The target is a bacterial type II toxin-antitoxin system toxin of the RelE/ParE family.

Target sequence: MAWRVEFSTPASEELFSLDVAVQRRIAKYLRDRISTEKDPRRFGKPLLGDKKGLWCYRVGDYRLISLIKESVKIVTIFRVGHRRNIYD

Starting nanobody, numbered sequentially along the chain: QVQLVESGGGLVQAGGSLRLSCAVSGRTSSINFMGWFRQAPGKEREFVAGISWSDGSTYVADSAKGRFTISRDNAKNSVYLQMDSLKPEDTALYYCAAGRFLSVEFAYFPSLYQYWGQGTQVTVSS

Modelled complex:
Amino acid sequence: MAWRVEFSTPASEELFSLDVAVQRRIAKYLRDRISTEKDPRRFGKPLLGDKKGLWCYRVGDYRLISLIKESVKIVTIFRVGHRRNIYD
Amino acid sequence: QVQLVESGGGLVQAGGSLRLSCAVSGRTSSINFMGWFRQAPGKEREFVAGISWSDGSTYVADSAKGRFTISRDNAKNSVYLQMDSLKPEDTALYYCAAGRFLSVEFAYFPSLYQYWGQGTQVTVSS
Repeated sequence: MAWRVEFSTPASEELFSLDVAVQRRIAKYLRDRISTEKDPRRFGKPLLGDKKGLWCYRVGDYRLISLIKESVKIVTIFRVGHRRNIYD
Repeated sequence: QVQLVESGGGLVQAGGSLRLSCAVSGRTSSINFMGWFRQAPGKEREFVAGISWSDGSTYVADSAKGRFTISRDNAKNSVYLQMDSLKPEDTALYYCAAGRFLSVEFAYFPSLYQYWGQGTQVTVSS
């Protein structure tokens, strides 16, 4: 069974505020690399410190802050934003 | 807000046809994409077909290509799913969904649709 991707309401709002070209790049990344049968941790990196337990994916200058839910095979995206703004 | 009400579900024999309707009301100006999803017992909700509100382009999942057609009636603010050559595997609860500012590349992600109907049951007997 393939991993599924879900978005929180705030993340979906952030996603759809981006240029359409950036949205398309993010969609392709998620379909090709994350929503597969393989471990989604093959890409991205864990966050540290006070964000320990979260995972960050990179798509060009943009970042997807995620929680990987192993038991249900869901990657939940909580934040979408430009690398300069995402950690604020 | 936006409200979605599905109708047209029922019991049909394999090889038969059904036409599902989704009546759309409320603040429809913010909607840019409409989708049909289905969920069989014990399975995940999956995309069936979608239609872009701006240009009318349609998208159909591989499992339904050649059998299902999505359309829109602007005068009635309605979206339809014509289902032909039905199979027992099509048995599911069918949901209409609407998204704001949704690009077609994200049509397969249910979490990106803001408005959902209550669902209409389709049962296909062999």

All structures and outcomes here were computed, and none was measured experimentally.

## Mutant 1: F106V+S111V

Modeling suggested that F106V+S111V lowered affinity for the target. In the parent sequence, CDR3 residue F106 lay against target F7, L15, Q23, I26 and A27, while S111 hydrogen-bonded to the target's F7 backbone. Valine offered less surface for that largely hydrophobic patch, but the mutant could not be placed reliably, leaving the cause uncertain.

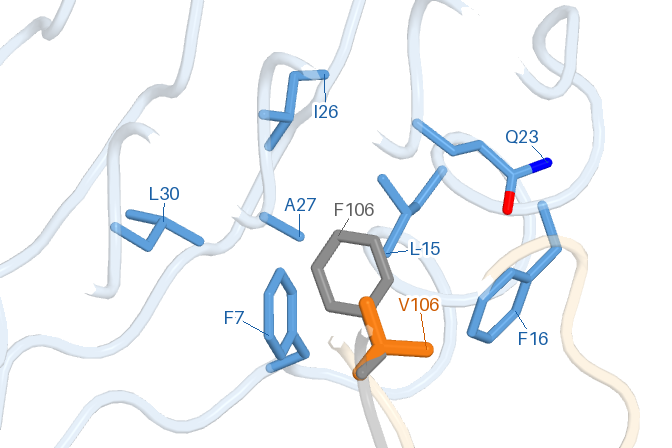
F106V overlaid on the parent pose near target F7, L15 and A27, with the old side chain gray, the new one orange and target residues blue. Here and below, any dashes link polar atoms that lie close in one sampled model; the discussion ignores those that don't recur across predictions.

## Mutant 2: F101M+S111V

With F101M+S111V, predicted affinity went down. The binder gave up the aromatic ring that had touched target F16, along with the serine hydroxyl beside the target's E6 and F7 strand. Again no dependable pose emerged. S111V was common to both mutants, but was never tested alone.

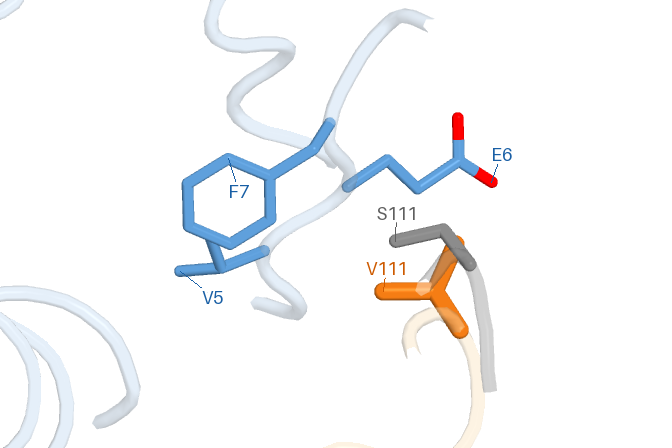
S111V beside target V5, E6 and F7.

## Mutant 3: E105P+S111E

Upon E105P+S111E, the complex was predicted to form less readily. Proline removed the binder's salt bridge to target R24, and the new glutamate put a negative charge at a position bordering target E6. Either could have hurt, though the pose was too uncertain to tell.

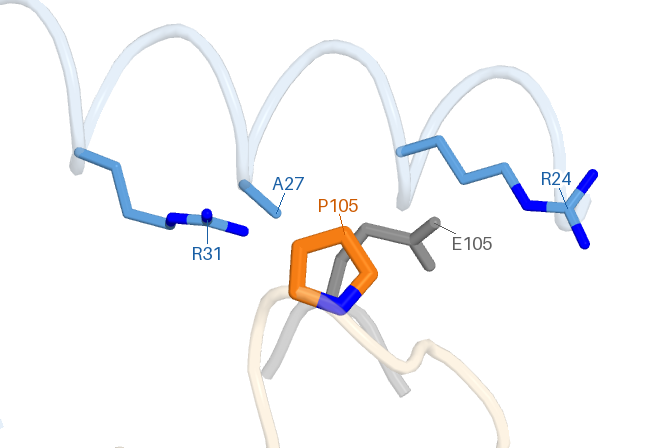
E105P overlaid on the parent pose near target R24, A27 and R31.

## Mutant 4: L102R+S103A

L102R+S103A had a favorable predicted effect on binding. Binder residue 102 traded contact with target F16 for a light touch on V20 and Q23, while A103 settled against target Q23 and R24 more closely than serine had. The binder's R100 also gained a salt bridge to target E13 and contact with F16, suggesting that the benefit came partly from a resettled loop. This became the parent sequence.

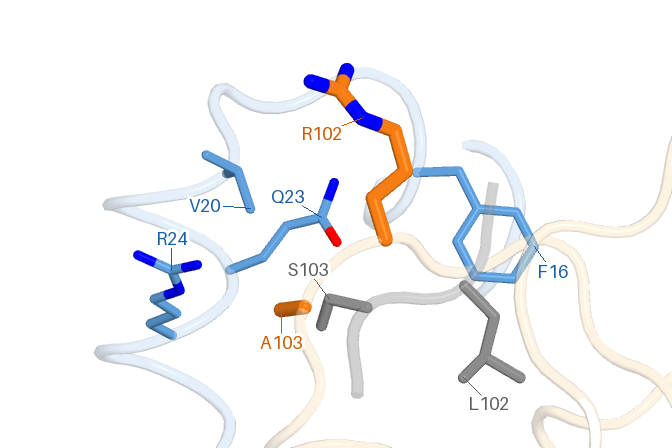
L102R+S103A near target F16, V20, Q23 and R24.

## Mutant 5: F33V+F109Y

For F33V+F109Y, modeling suggested a large gain in affinity. Binder position 33, in CDR1, had no lasting target contact before or after. F109 had touched target V5 and L30, whereas Y109 met V5 and F7 and added a hydrogen bond to S35, plausibly suiting a greasy patch with a polar rim. Binder Y59 and the A103 backbone gained hydrogen bonds to target R31 and Q23, respectively. Both replacements were carried forward.

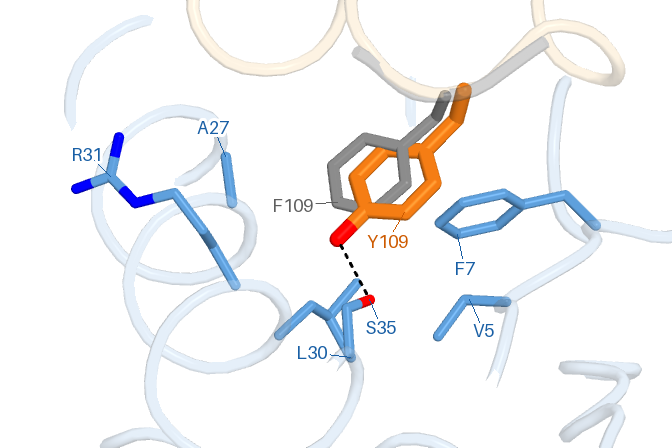
F109Y near target V5, F7, L30 and S35.

## Mutant 6: R102L+A103Y

With R102L+A103Y, predicted affinity fell sharply. In the current parent sequence, R102 hydrogen-bonded to the backbone of target F16 and L18, which a leucine side chain cannot do, and L102 merely grazed V20. The bulky Y103 reached target V20 and R24, but both binder positions lost their backbone bonds to Q23. Binder R100 also let go of target E13 and F16.

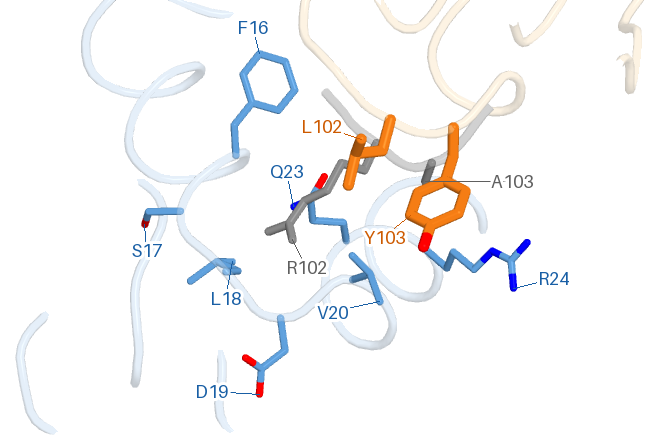
R102L+A103Y near target F16, L18, V20, Q23 and R24.

## Mutant 7: Y109F+L112W

Upon Y109F+L112W, the modeled complex formed far less readily. The binder lost the hydroxyl that reached target S35, and tryptophan replaced a leucine nestled among target F7, S12 and L15. Crowding there was plausible, but no reliable pose was available to confirm it.

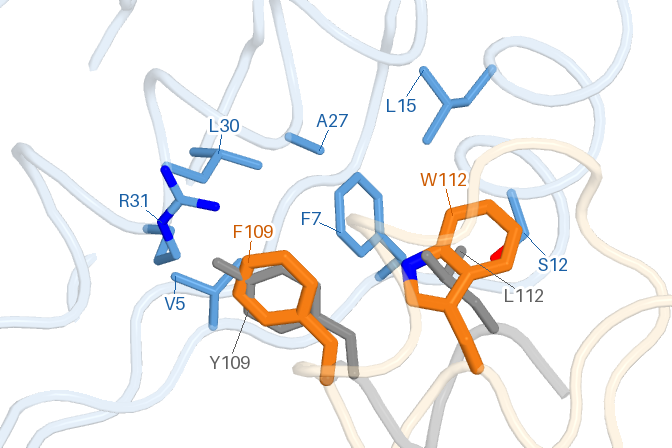
Y109F+L112W near target V5, F7, S12 and L15.

## Mutant 8: R102S+A103S

The predicted effect of R102S+A103S was strongly unfavorable. Both binder serines kept their backbone bonds to target Q23. However, S102 no longer bonded to the target's F16 and L18 backbone, probably being too short, and S103 lost contact with target R24.

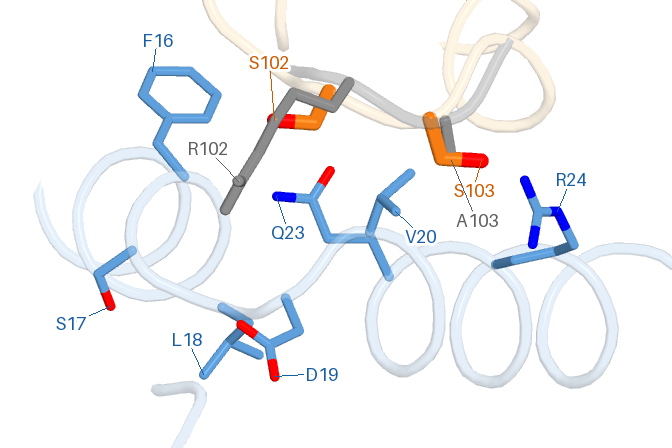
R102S+A103S near target F16, L18, Q23 and R24.

## Mutant 9: A103S+S111D

Modeling suggested that A103S+S111D cost the binder affinity. S103 kept alanine's contacts and D111 kept the bond to the target's F7 backbone, but the aspartate sat near target E6, where like charges probably repelled. Binder E105 switched its salt bridge from target R24 to R31, and the hydrogen bonds from binder Y59 to R31 and binder R102 to F16 disappeared.

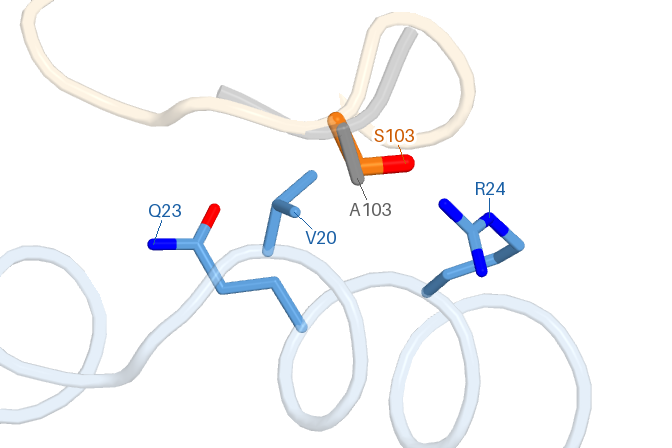
A103S beside target V20, Q23 and R24.

## Mutant 10: R102S+Y109F

For R102S+Y109F, predicted affinity dropped. Binder F109 touched more residues than tyrosine had, adding target L30 and R31, but could not bond to S35. S102 again lacked arginine's bonds to the target backbone. The added contact apparently did not make up for these polar losses.

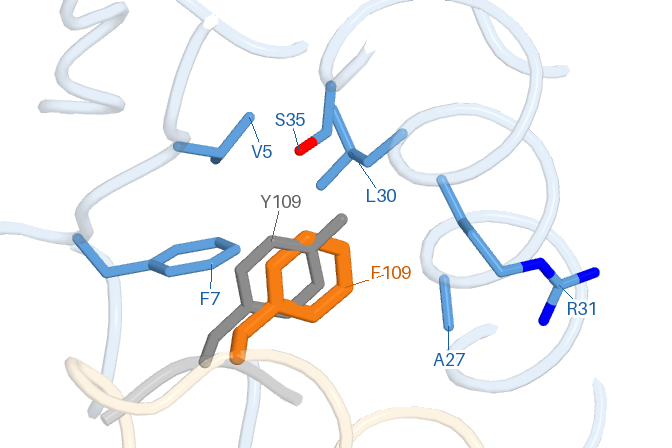
Y109F near target V5, F7, L30, R31 and S35.

## Mutant 11: Y109E+S111N

Upon Y109E+S111N, the complex was predicted to form about as readily. Binder E109 only brushed target V5 and N111 only brushed E6, with the hydrogen bonds to S35 and F7 gone, as was the salt bridge from framework E44 to target R4. Binder R102 lost its bond to target F16 but gained contact with Q23, and F106 reached target L30. These contacts did not explain the tie, which cautioned against treating any one bond as essential. The parent sequence was kept.

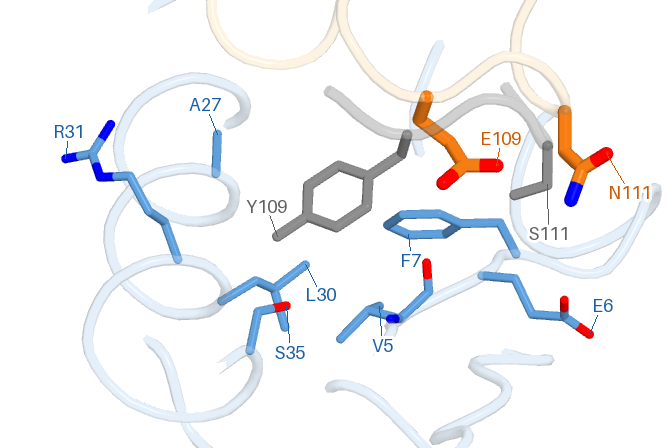
Y109E+S111N near target V5, E6, F7 and S35.

## Mutant 12: A103S+Y109F

A103S+Y109F had an unfavorable computed effect on binding. F109 spread across target V5, F7, A27, L30 and R31 without bonding to S35, while S103 kept only faint contact with target Q23. The salt bridges from binder E44 to target R4 and binder R100 to target E13 also vanished, suggesting a wider loosening.

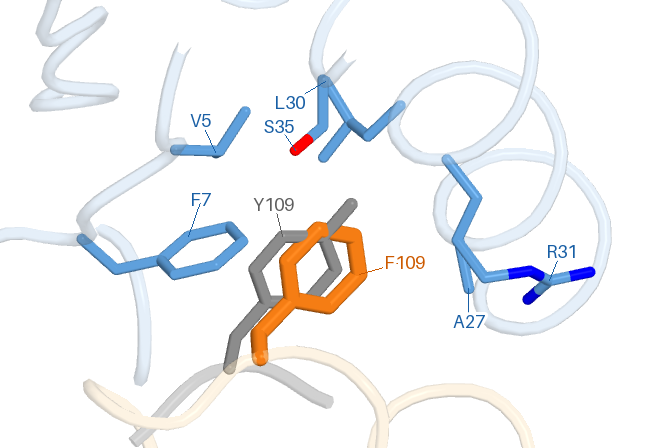
Y109F near target V5, F7, A27, L30 and R31.

## Mutant 13: F106L+Q114N

For F106L+Q114N, modeling suggested much higher affinity. Binder L106 retained target L15, Q23 and A27 but gave up F7 and I26, and the shorter N114 largely withdrew from target F16. Meanwhile, binder Y109 gained contact with target L30 and a hydrogen bond to the R31 backbone. Smaller side chains may have let the loop seat better, although neither replacement could be credited alone. This became the new parent sequence.

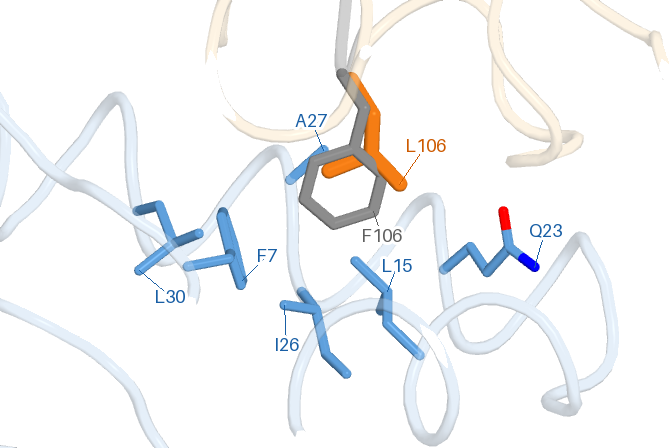
F106L near target F7, L15, Q23, I26 and A27.

## Mutant 14: F101T+E105V

With F101T+E105V, predicted affinity plunged. The replacements removed the binder's ring beside target F16 and its charge partner for target R24. Both losses were plausible causes, but the mutant's position on the target remained unresolved.

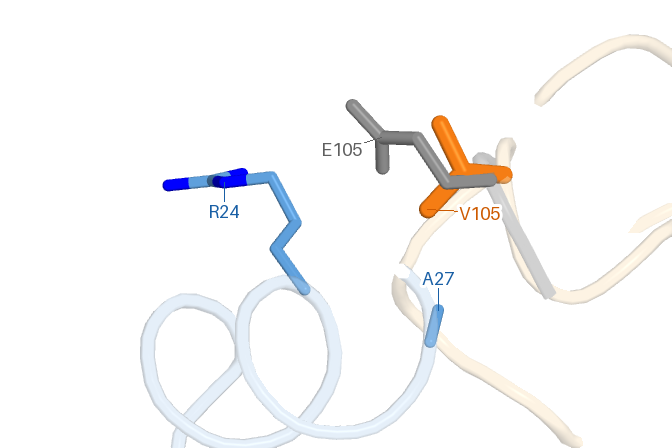
E105V beside target R24 and A27.

## Mutant 15: E105D+Y109F

Upon E105D+Y109F, the modeled complex formed less readily. Binder D105 preserved the salt bridge to target R24, whereas F109 lost the hydrogen bonds to target S35 and the R31 backbone. That pointed toward the missing hydroxyl, without clearing the shorter acid.

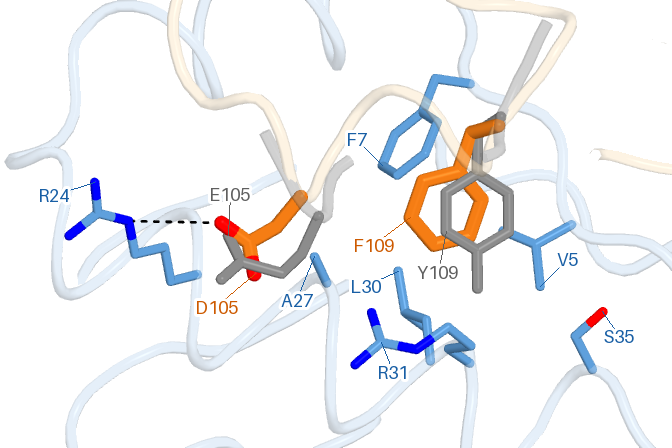
E105D+Y109F near target V5, F7, R24, R31 and S35.

## Mutant 16: A103R+S111G

The predicted effect of A103R+S111G was heavily unfavorable. Arginine put bulk and positive charge where the binder's alanine had met target Q23 and R24, and glycine removed the side chain next to target E6. Without a trustworthy pose, crowding, repulsion and a floppier loop all remained guesses.

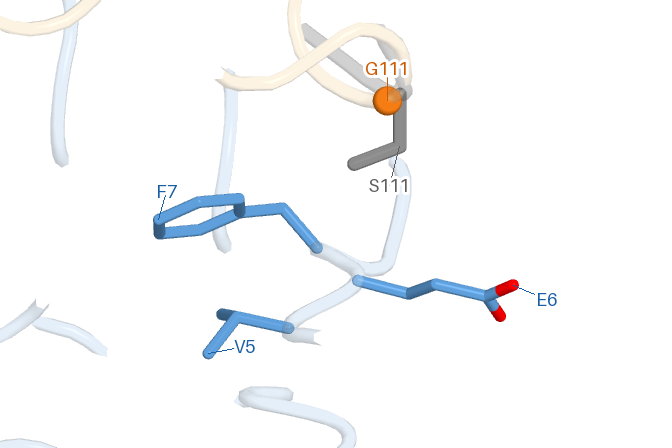
S111G overlaid on the parent pose near target V5, E6 and F7.

## Mutant 17: R100T+R102S

Modeling suggested that R100T+R102S weakened binding. T100 lost the salt bridge to target E13 and scarcely reached F16, while S102 lost the bonds to the target's F16 and L18 backbone. The short, neutral side chains apparently could not stand in for the arginines.

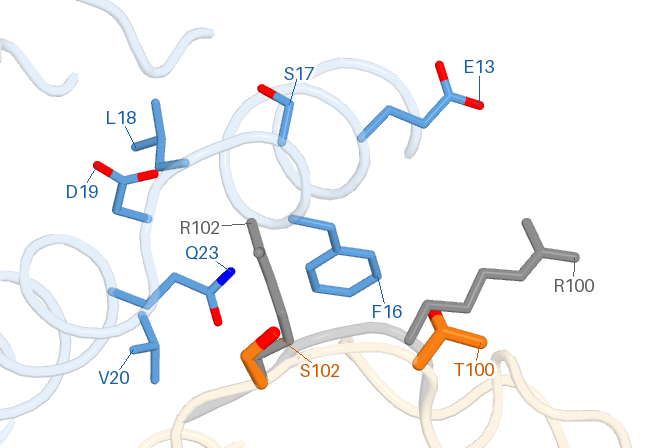
R100T+R102S near target E13, F16, L18 and V20.

## The resulting design

Mutant 13 was the best overall, carrying F33V+L102R+S103A+F106L+F109Y+Q114N. It had a confidently modeled interface and was predicted to bind far better than the starting nanobody.

Final sequence: QVQLVESGGGLVQAGGSLRLSCAVSGRTSSINVMGWFRQAPGKEREFVAGISWSDGSTYVADSAKGRFTISRDNAKNSVYLQMDSLKPEDTALYYCAAGRFRAVELAYYPSLYNYWGQGTQVTVSS

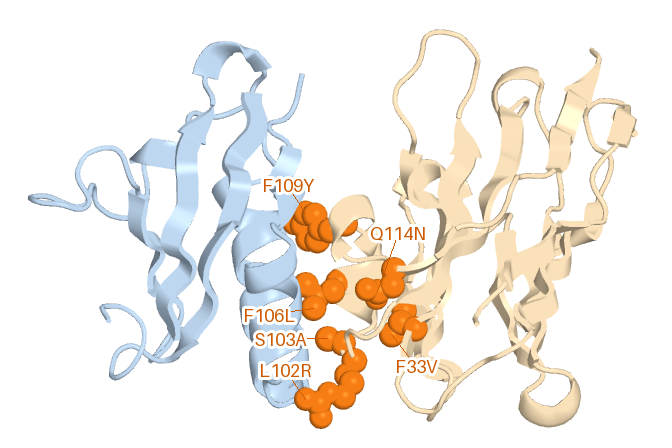
The whole final complex, with the target pale blue, the binder pale orange and side chains that differ from the start as orange spheres.

## What this target wants

The predictions favored an interface carried by CDR3, with a hydrophobic center: binder F101 against target F16, L106 against L15 and A27, and L112 among F7, S12, L15 and F16. Binder Y109 combined a ring over target V5, F7 and L30 with hydrogen bonds to S35 and the R31 backbone.

Around that center, they favored long basic side chains at binder 100 and 102, reaching target E13 and the F16 and L18 backbone, and an acid at binder 105 facing target R24. Small residues suited binder 103 and 111, with alanine against target Q23 and serine bonding to the F7 backbone. Binder Y59 and Y108 supported the interface at target R31.

The predictions disfavored acids at binder 111 beside target E6, bulk at 103 or 112, and shorter side chains at 100 or 102. Every return to phenylalanine at 109 also fared worse, although glutamate there was tolerated alongside S111N. Because all replacements came in pairs, these preferences remain inferences about the individual positions.